# Shaping a minibinder against Right origin-binding protein

The starting design is an 85-residue minibinder whose three helices lie against a helix and a long loop region of the target, Right origin-binding protein. All structures and binding outcomes here are computed, and none is measured.

Target sequence: MAANKDVISKIINYIEDHLTDELDLDKIAKIAGYSKYHLNRMFSNVIGCTIHQYIQNRRLTEAAKQLVFTDKSIIDIAFNTGYETHQSFTLAFKNLYRESPQTYRKKGNFIAIQPKCIVLSEIRMHKNKNISYINKFNTKCEVKAA

Starting binder: MSYPEEFEEASKMMLEAKEEYERLAKELKDENRRKMAERMAKYYERQSGYYLEAKEVVMKEGDLDKAFEILKQGAKDYKYLYQPN

Predicted complex (target, then binder):
């Protein structure tokens, strides 16, 4: 059944188009035609993380890219990736990247911990089992589960 | 959408990422950052090629397992992003 792939692909596209904006999970759920609970469960089954975790990790990955490839101030990067304070950004960034934004910038070795996900039709069929870890930079948001 | 069409769409997404990093490499003054952007561009170029290989395998042989094995082996290219020497 292709409906779940369509729904998840639409959610990914919506998130990517609004990544730095205020994302409204209620609106996402309404567009998808599911409750927030059911949508998160569907999303997690396909992508391997909750919608919120995906958004957070995507934003921090884009921040890491800006830290390495631009001269933007850390405060500007935090704001442009959707954080309200430098402190909240720094804590979240250290949690994901294991380094402060300042140290990460200084080293200059960019890692895309959460790339934009590519949803393949593995969810349409009994015959396409969970291909949960093909390429952590290309096709999935999850650690291999099976 | 069929797997060949999905692999082609994924390949196009990889090419878009490659082009973004190529633009960054042209704009950056710092040599080390420029080289990192170039490595990212090459990584995505190779990923695009792997998706096209996967597409070809499915179209010609119907072997989806082999197609995903190509992508799995291609994922190992990621570790070379850390070795700028």
């Amino acid at each position: 059944m292709a409906a779940n792939k369509d729904v998840i692909s639409k959610i990914i596209n919506y998130i990517e188009d609004h990544l730095t904006d205020e994302l409204d999970l209620d609106k996402i759920a309404k567009i998808a035609g599911y409750s927030k609970y059911h949508l998160n469960r569907m999303f997690s089954n396909v992508i391997g993380c909750t919608i919120h975790q995906y958004i957070q990790n995507r934003r921090l990955t884009e921040a890491a890219k800006q830290l390495v490839f631009t001269d933007k101030s850390i405060i500007d990067i935090a704001f442009n990736t959707g954080y309200e304070t430098h402190q909240s950004f720094t804590l979240a960034f250290k949690n994901l990247y294991r380094e402060s934004p300042q140290t990460y910038r200084k080293k200059g070795n960019f890692i895309a911990i959460q790339p934009k996900c590519i949803v393949l039709s593995e969810i349409r069929m009994h015959k396409n089992k969970n291909i949960s870890y093909i390429n952590k930079f290309n096709t999935k948001c999850e650690v291999k589960a099976a | 959408m069929s797997y060949p069409e999905e692999f082609e769409e994924a390949s196009k997404m990889m090419l878009e990422a490659k082009e973004e990093y190529e633009r960054l490499a042209k704009e950056l003054k710092d040599e080390n950052r420029r080289k990192m952007a170039e490595r990212m561009a090459k990584y995505y170029e190779r990923q695009s090629g792997y998706y096209l290989e996967a597409k070809e395998v499915v179209m010609k042989e119907g072997d989806l397992d082999k197609a995903f094995e190509i992508l799995k082996q291609g994922a190992k290219d990621y570790k070379y992003l850390y070795q700028p020497n």

On the binder's first helix, Y3 and E6 hydrogen-bond around target S121 and E122, F7 meets target L120, and A10, M13 and M14 gather around target I118. Farther along, E20 forms a salt bridge with target K65, while Y21, L24 and the loop residue L28 cover target F69. The second helix sets M36 and M40 against target F110 and extends R33 to the target backbone. The third adds nonpolar contacts through F68, Y78 and Y82.

## The binder's tail and the target's F110 patch

Does Q83->E compromise recognition of the target? No, predicted recognition improves, and this mutant becomes the incumbent, the best design so far and the base for the next swap. Neither glutamine nor glutamate keeps a lasting contact with the target from this spot in the binder's tail. The binder settles differently and its M36 reaches target N109, so any benefit seems indirect.

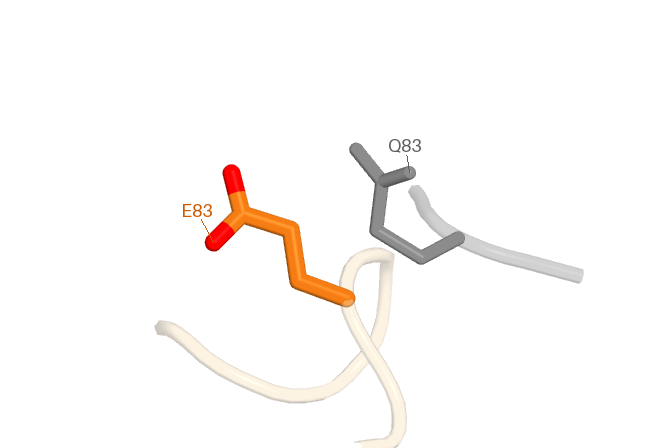
Q83->E, with the old side chain gray and the new one orange; target residues, blue when present, are too distant to draw. These views use one predicted model apiece and draw its polar contacts as dashes; some don't hold up in repeat predictions, and the text doesn't count them.

What happens to binding in the M40->F mutant? It is predicted to rise sharply, and F40 is kept. Both side chains rest against target F110 from the second helix, but a rigid aromatic ring probably matches that phenylalanine better than flexible methionine does. The gain comes even though the binder moves and its Y82 loses touch with F110.

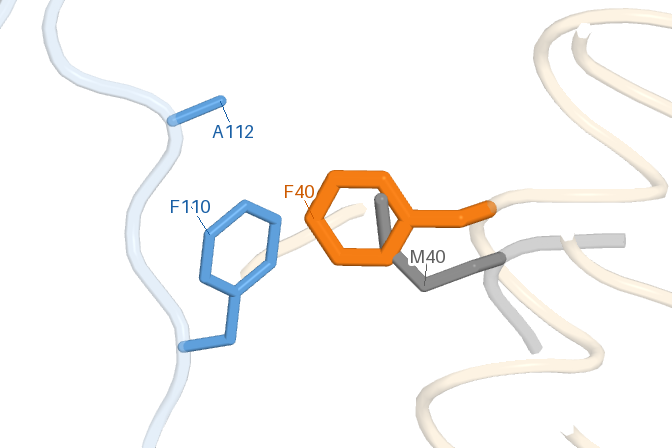
M40->F beside target F110 and A112.

## Around the second helix

Does Y50->R tend to improve or spoil binding? It tends to spoil it in the prediction, so the incumbent stays. Position 50, on the second helix, holds no consistent target contact as tyrosine or arginine. The binder repositions and a salt bridge between its D65 and target R124 disappears, but the contacts do not establish a cause.

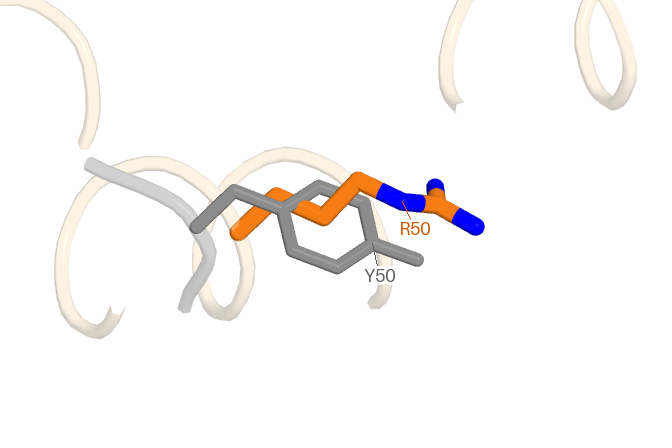
Y50->R, with no target residue near enough to show.

Do M14->L, R33->W and F68->M together compromise recognition? Yes, predicted recognition is severely compromised, and all three are discarded. In the incumbent, M14 touches target I118, F68 touches target L120, and R33 hydrogen-bonds to the backbone of target V68, R105 and K106. The mutant cannot be placed reliably, so its contacts are unknown. Tryptophan cannot reproduce arginine's spread of hydrogen-bond donors, which makes it a suspect, but the other swaps may share the blame.

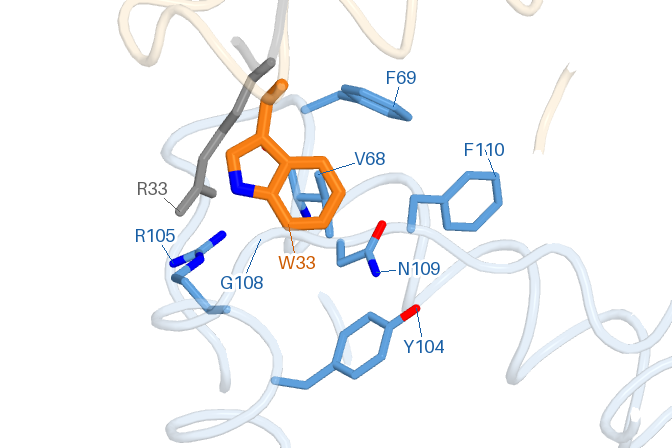
R33->W, with the mutant overlaid on the incumbent's pose, among target V68, F69, Y104, R105, G108, N109 and F110.

What happens to binding with E45->L? It likely stays put, by the prediction, and the swap is not adopted. This second-helix position engages the target with neither glutamate nor leucine, so trading charge for a nonpolar group has no evident partner to affect.

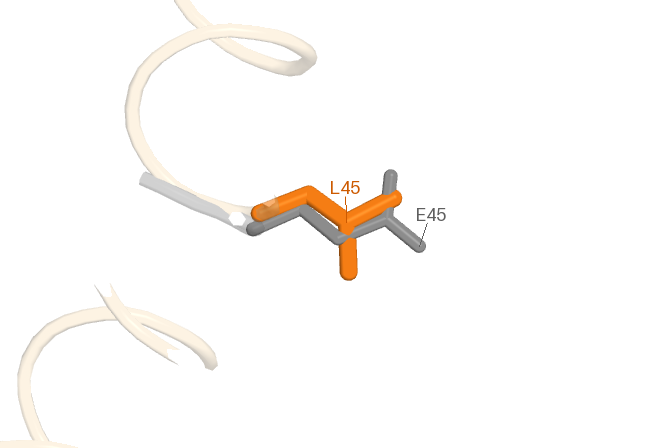
E45->L, with no target residue within drawing range.

Would R33->K tend to help or harm binding? It is predicted to harm it, and arginine remains. Lysine preserves the positive charge and the hydrogen bond to the backbone of target V68, but gives up those to R105 and K106, along with the nonpolar contact with V68. Arginine's broad guanidinium group can bridge several backbone carbonyls, so its shape probably matters beyond its charge. The binder also moves, losing the bridge from its D65 to target R124, and new contacts with target I123, Y133 and F137 do not make up the difference.

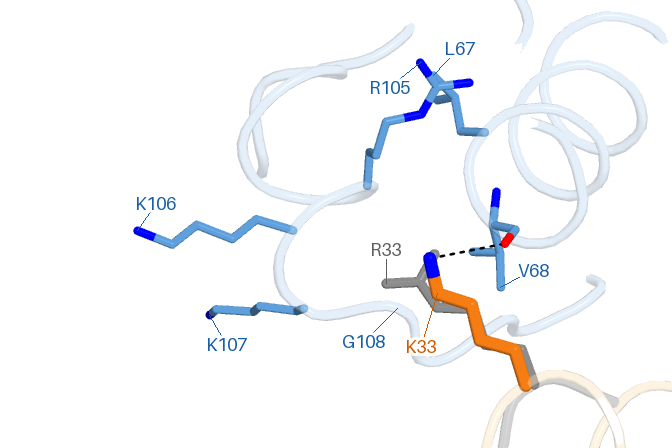
R33->K near target L67, V68, R105, K106, K107 and G108.

Does combining L28->V, K35->G and A54->M compromise recognition? No, modelled recognition improves, and all three enter the incumbent. In the binder's loop, the shorter V28 only grazes target F69, which leucine covered. Positions 35 and 54 on the second helix have no regular target partner before or after. Elsewhere, binder R33 gains contact with F69 as Y21 loses it, and binder Y3 meets target I123. No single swap can be credited. The bridge from binder D65 to target R124 vanishes here too, which suggests it is dispensable.

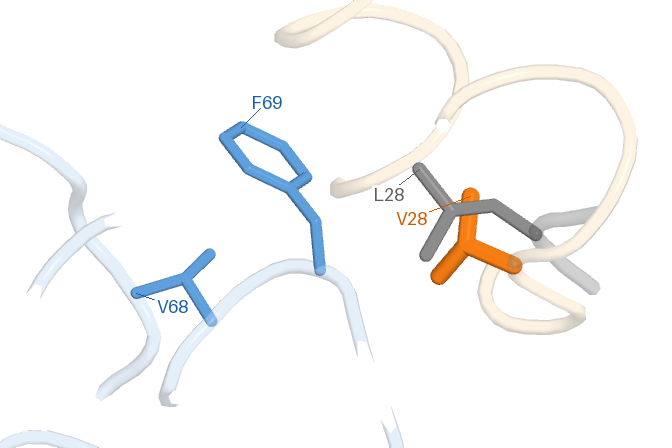
L28->V next to target V68 and F69.

## The binder's aromatic contacts and their surroundings

What happens to binding when F7->Y, Y21->E and A75->L come together? It is expected to fall steeply, and the incumbent stands. Beforehand, F7 lies against target L120, Y21 against target K65 and F110, and A75 on the third helix has no stable partner. The mutant yields no trustworthy bound arrangement. Replacing the ring at 21 with a carboxylate beside the target's aromatic patch is plausibly costly, though the added hydroxyl at 7 or the bulk at 75 could also contribute.

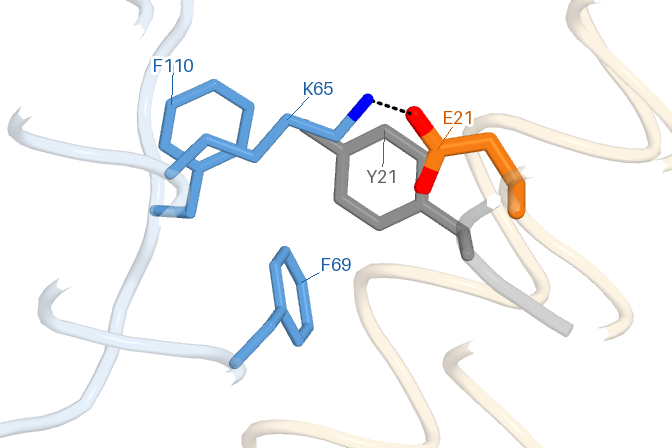
Y21->E with target K65, F69 and F110.

Does V57->T tend to improve or spoil binding? It seems to do neither in the computation, so valine stays. Threonine is similar in size and branching but adds a hydroxyl, and neither residue makes a persistent target contact from this second-helix site.

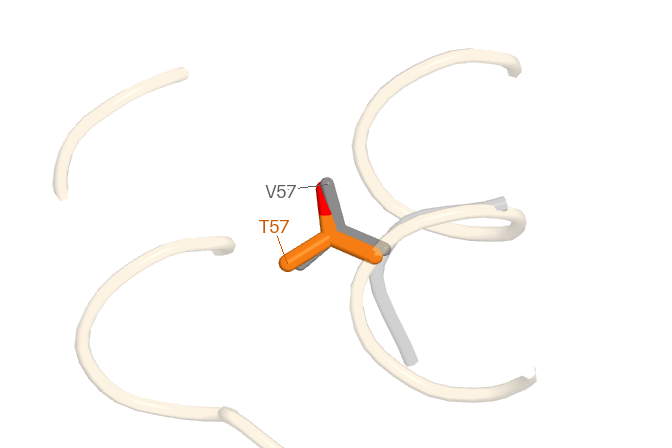
V57->T, with no target residue close enough to appear.

Does Y78->E compromise recognition? No, predicted recognition is essentially unaffected, and the incumbent keeps Y78. By now this third-helix tyrosine only skims target A112 and E142, and glutamate likewise just brushes target V143. The binder adjusts and its Y3 lets go of target I123. The ring at 78 apparently contributes little at this edge of the interface.

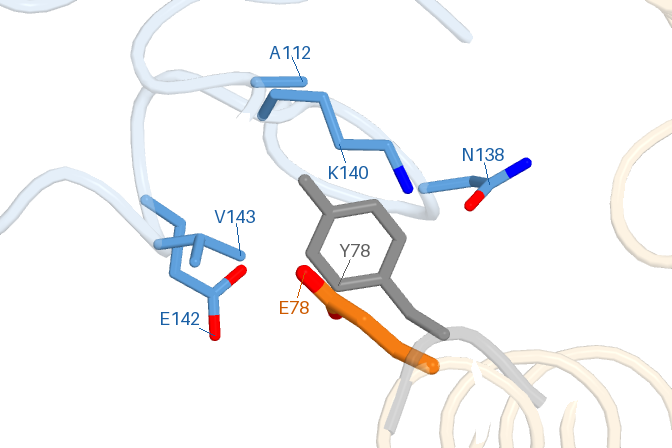
Y78->E amid target A112, N138, K140, E142 and V143.

What happens to binding in the mutant carrying Y21->F, R33->Q, F68->H and A75->M? Predicted binding goes down, and none is retained. Binder F21 keeps target K65 and F110 and adds F69, while M75 finds target K136. However, Q33 merely leans on target V68, without arginine's backbone hydrogen bonds or its contact with F69. H68 hardly reaches target I123, whereas F68 sat against both I123 and I131. The losses at 33 and 68 probably outweigh the gains as the binder shifts, although their effects cannot be separated.

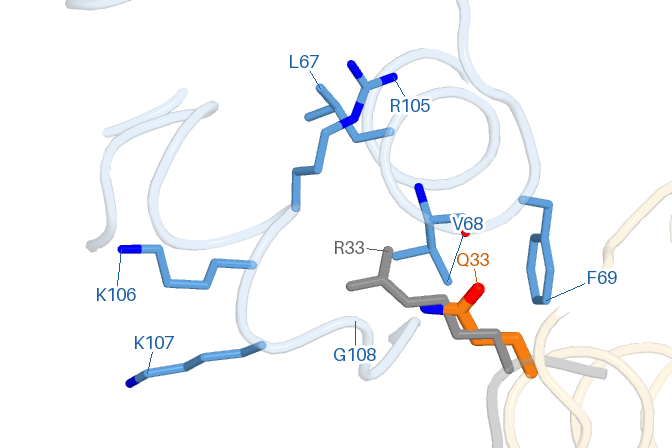
R33->Q surrounded by target L67, V68, F69, R105, K106, K107 and G108.

Do E20->S, L64->I, D65->S and Y82->W tend to improve or spoil binding? They are predicted to spoil it badly, and the set is dropped. In the incumbent, E20 pairs with target K65, despite lying near the like-charged target E62, and L64 touches target I123. Y82 rests on target I111 and hydrogen-bonds to the backbone of A112, while D65 has no firm partner. No dependable placement emerges for the mutant. Serine cannot replace the salt bridge and tryptophan may not fit the tyrosine's site, but either explanation is conjecture.

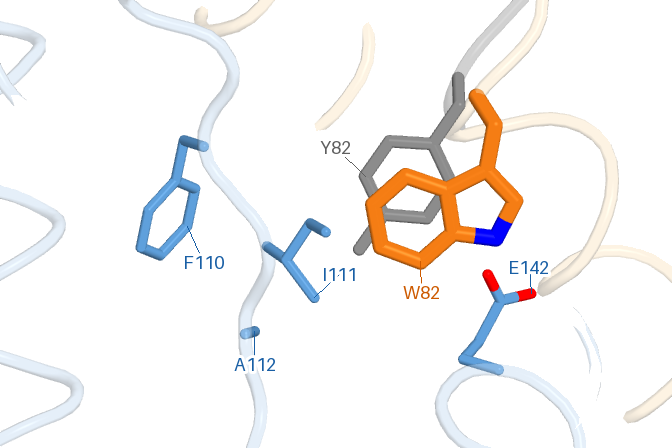
Y82->W, with the mutant superimposed on the incumbent's pose, near target F110, I111, A112 and E142.

Do E45->L, Y50->R, D65->N and L81->I compromise recognition? No, computed recognition improves, and this mutant becomes the incumbent. None of these second- and third-helix positions holds onto the target before or after. Binder Y82 moves its hydrogen bond from the backbone of target A112 to that of F110, and binder E6 loses some contact with target S121, but these changes do not clearly explain the gain. E45->L alone was neutral and Y50->R alone was harmful in an earlier incumbent, so a swap's effect may depend on its company.

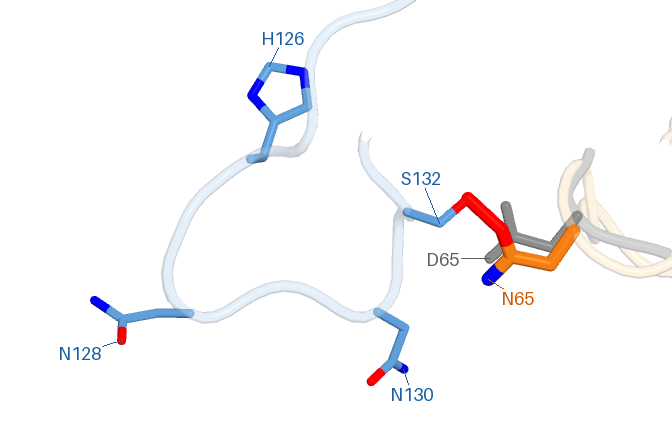
D65->N alongside target H126, N128, N130 and S132.

## Along the first helix

What happens to binding with L24->I? It is predicted to go down, so leucine is retained. Leucine spans target K65 and F69, whereas isoleucine reaches only F69. Binder E20 also loses its close fit against K65, and Y21 its contact with target F110. Since the two side chains are equal in size, branching nearer the backbone probably disturbs the fit of this cluster.

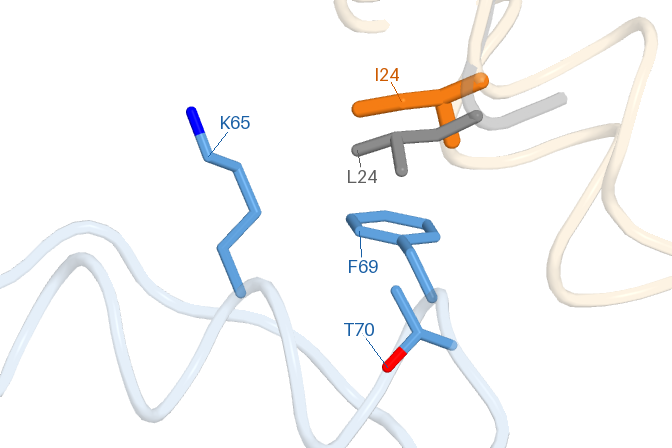
L24->I facing target K65, F69 and T70.

Is F7->L more apt to improve or spoil binding? It seems to do neither in the model, and F7 stays. Leucine meets target L120 just as phenylalanine does. Nearby contacts reshuffle: binder Y3 trades target S121 for L120 and E122, binder L64 gains E122, and binder F68 leaves L120. A sizeable nonpolar side chain appears sufficient at position 7, aromatic or not.

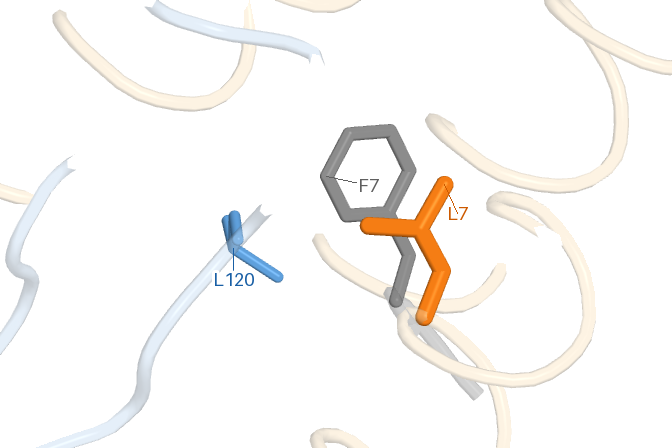
F7->L against target L120.

Does A10->I compromise recognition? Yes, predicted recognition suffers, and alanine is kept. Both residues touch target I118, but with isoleucine the binder is displaced. Its M14 comes away from I118, its Y3 fits less closely on target S121, and its E6 leaves target K5. The larger side chain may act as a wedge where the helix approaches the target closely.

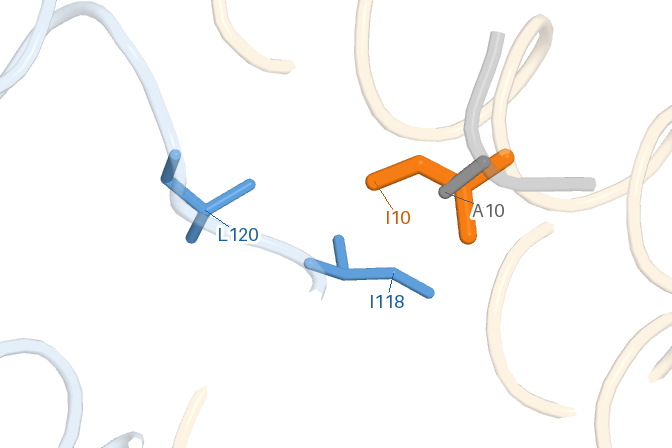
A10->I beside target I118 and L120.

What happens to binding in the A10->L mutant? It is expected to go down as well, leaving the incumbent unchanged. Leucine still touches target I118, yet binder Y3 loses both its hydrogen bond and its close contact with target S121, and E6 again parts from target K5. Leucine suits helices better than isoleucine does, so their shared setback points to bulk as the likelier problem.

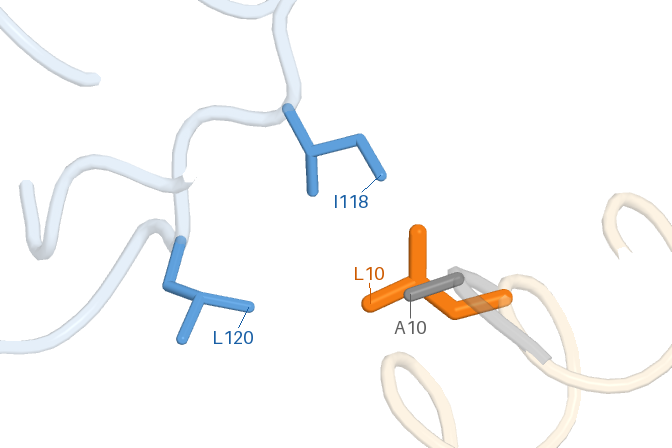
A10->L beside target I118 and L120.

## The whole interface

The best design overall is the one formed by adding E45->L, Y50->R, D65->N and L81->I to the earlier Q83->E, M40->F, L28->V, K35->G and A54->M. It is predicted to bind far better than the starting design, and its interface is modelled with confidence.

Final binder: MSYPEEFEEASKMMLEAKEEYERLAKEVKDENRRGMAERFAKYYLRQSGRYLEMKEVVMKEGDLNKAFEILKQGAKDYKYIYEPN

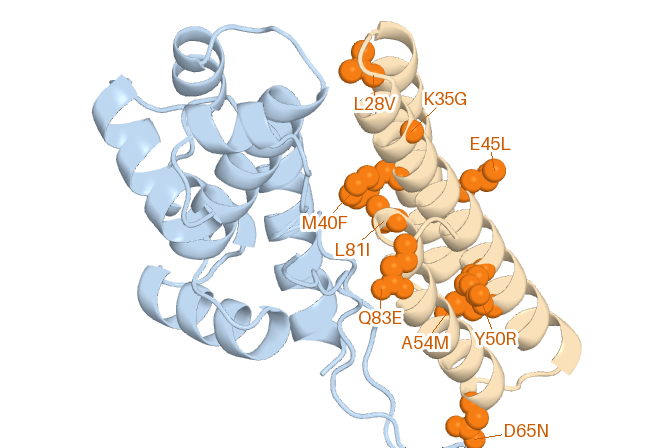
The final complex, with the target pale blue, the binder pale orange and side chains that differ from the start as orange spheres.

The predictions favor a binder that covers the target's F69 and F110 with well-fitted nonpolar side chains. Binder Y21, L24, M36, A37 and F40 do this, and single swaps support phenylalanine over methionine at 40 and leucine over isoleucine at 24. At the rim of this patch, arginine is favored at 33, where it reaches the backbone of target V68, R105 and K106. Binder E20 pairs with target K65, and Y82 engages target F110 and I111, though these two were only changed alongside other swaps.

Along the target's stretch from I118 to I123, the predictions favor a small alanine at binder position 10 and accept either phenylalanine or leucine at 7. Binder M13, M14, Y51, L64 and F68 complete the nonpolar surface, while Y3 and E6 hydrogen-bond to target S121.

The changes to avoid are added bulk at 10, isoleucine at 24 and replacement of R33, even by lysine. Altering several contacting residues at once also fares poorly in every such mutant here. Positions 57 and 78 tolerate the swaps tried, and changes away from the interface can raise or lower predicted binding in ways that contacts alone do not explain.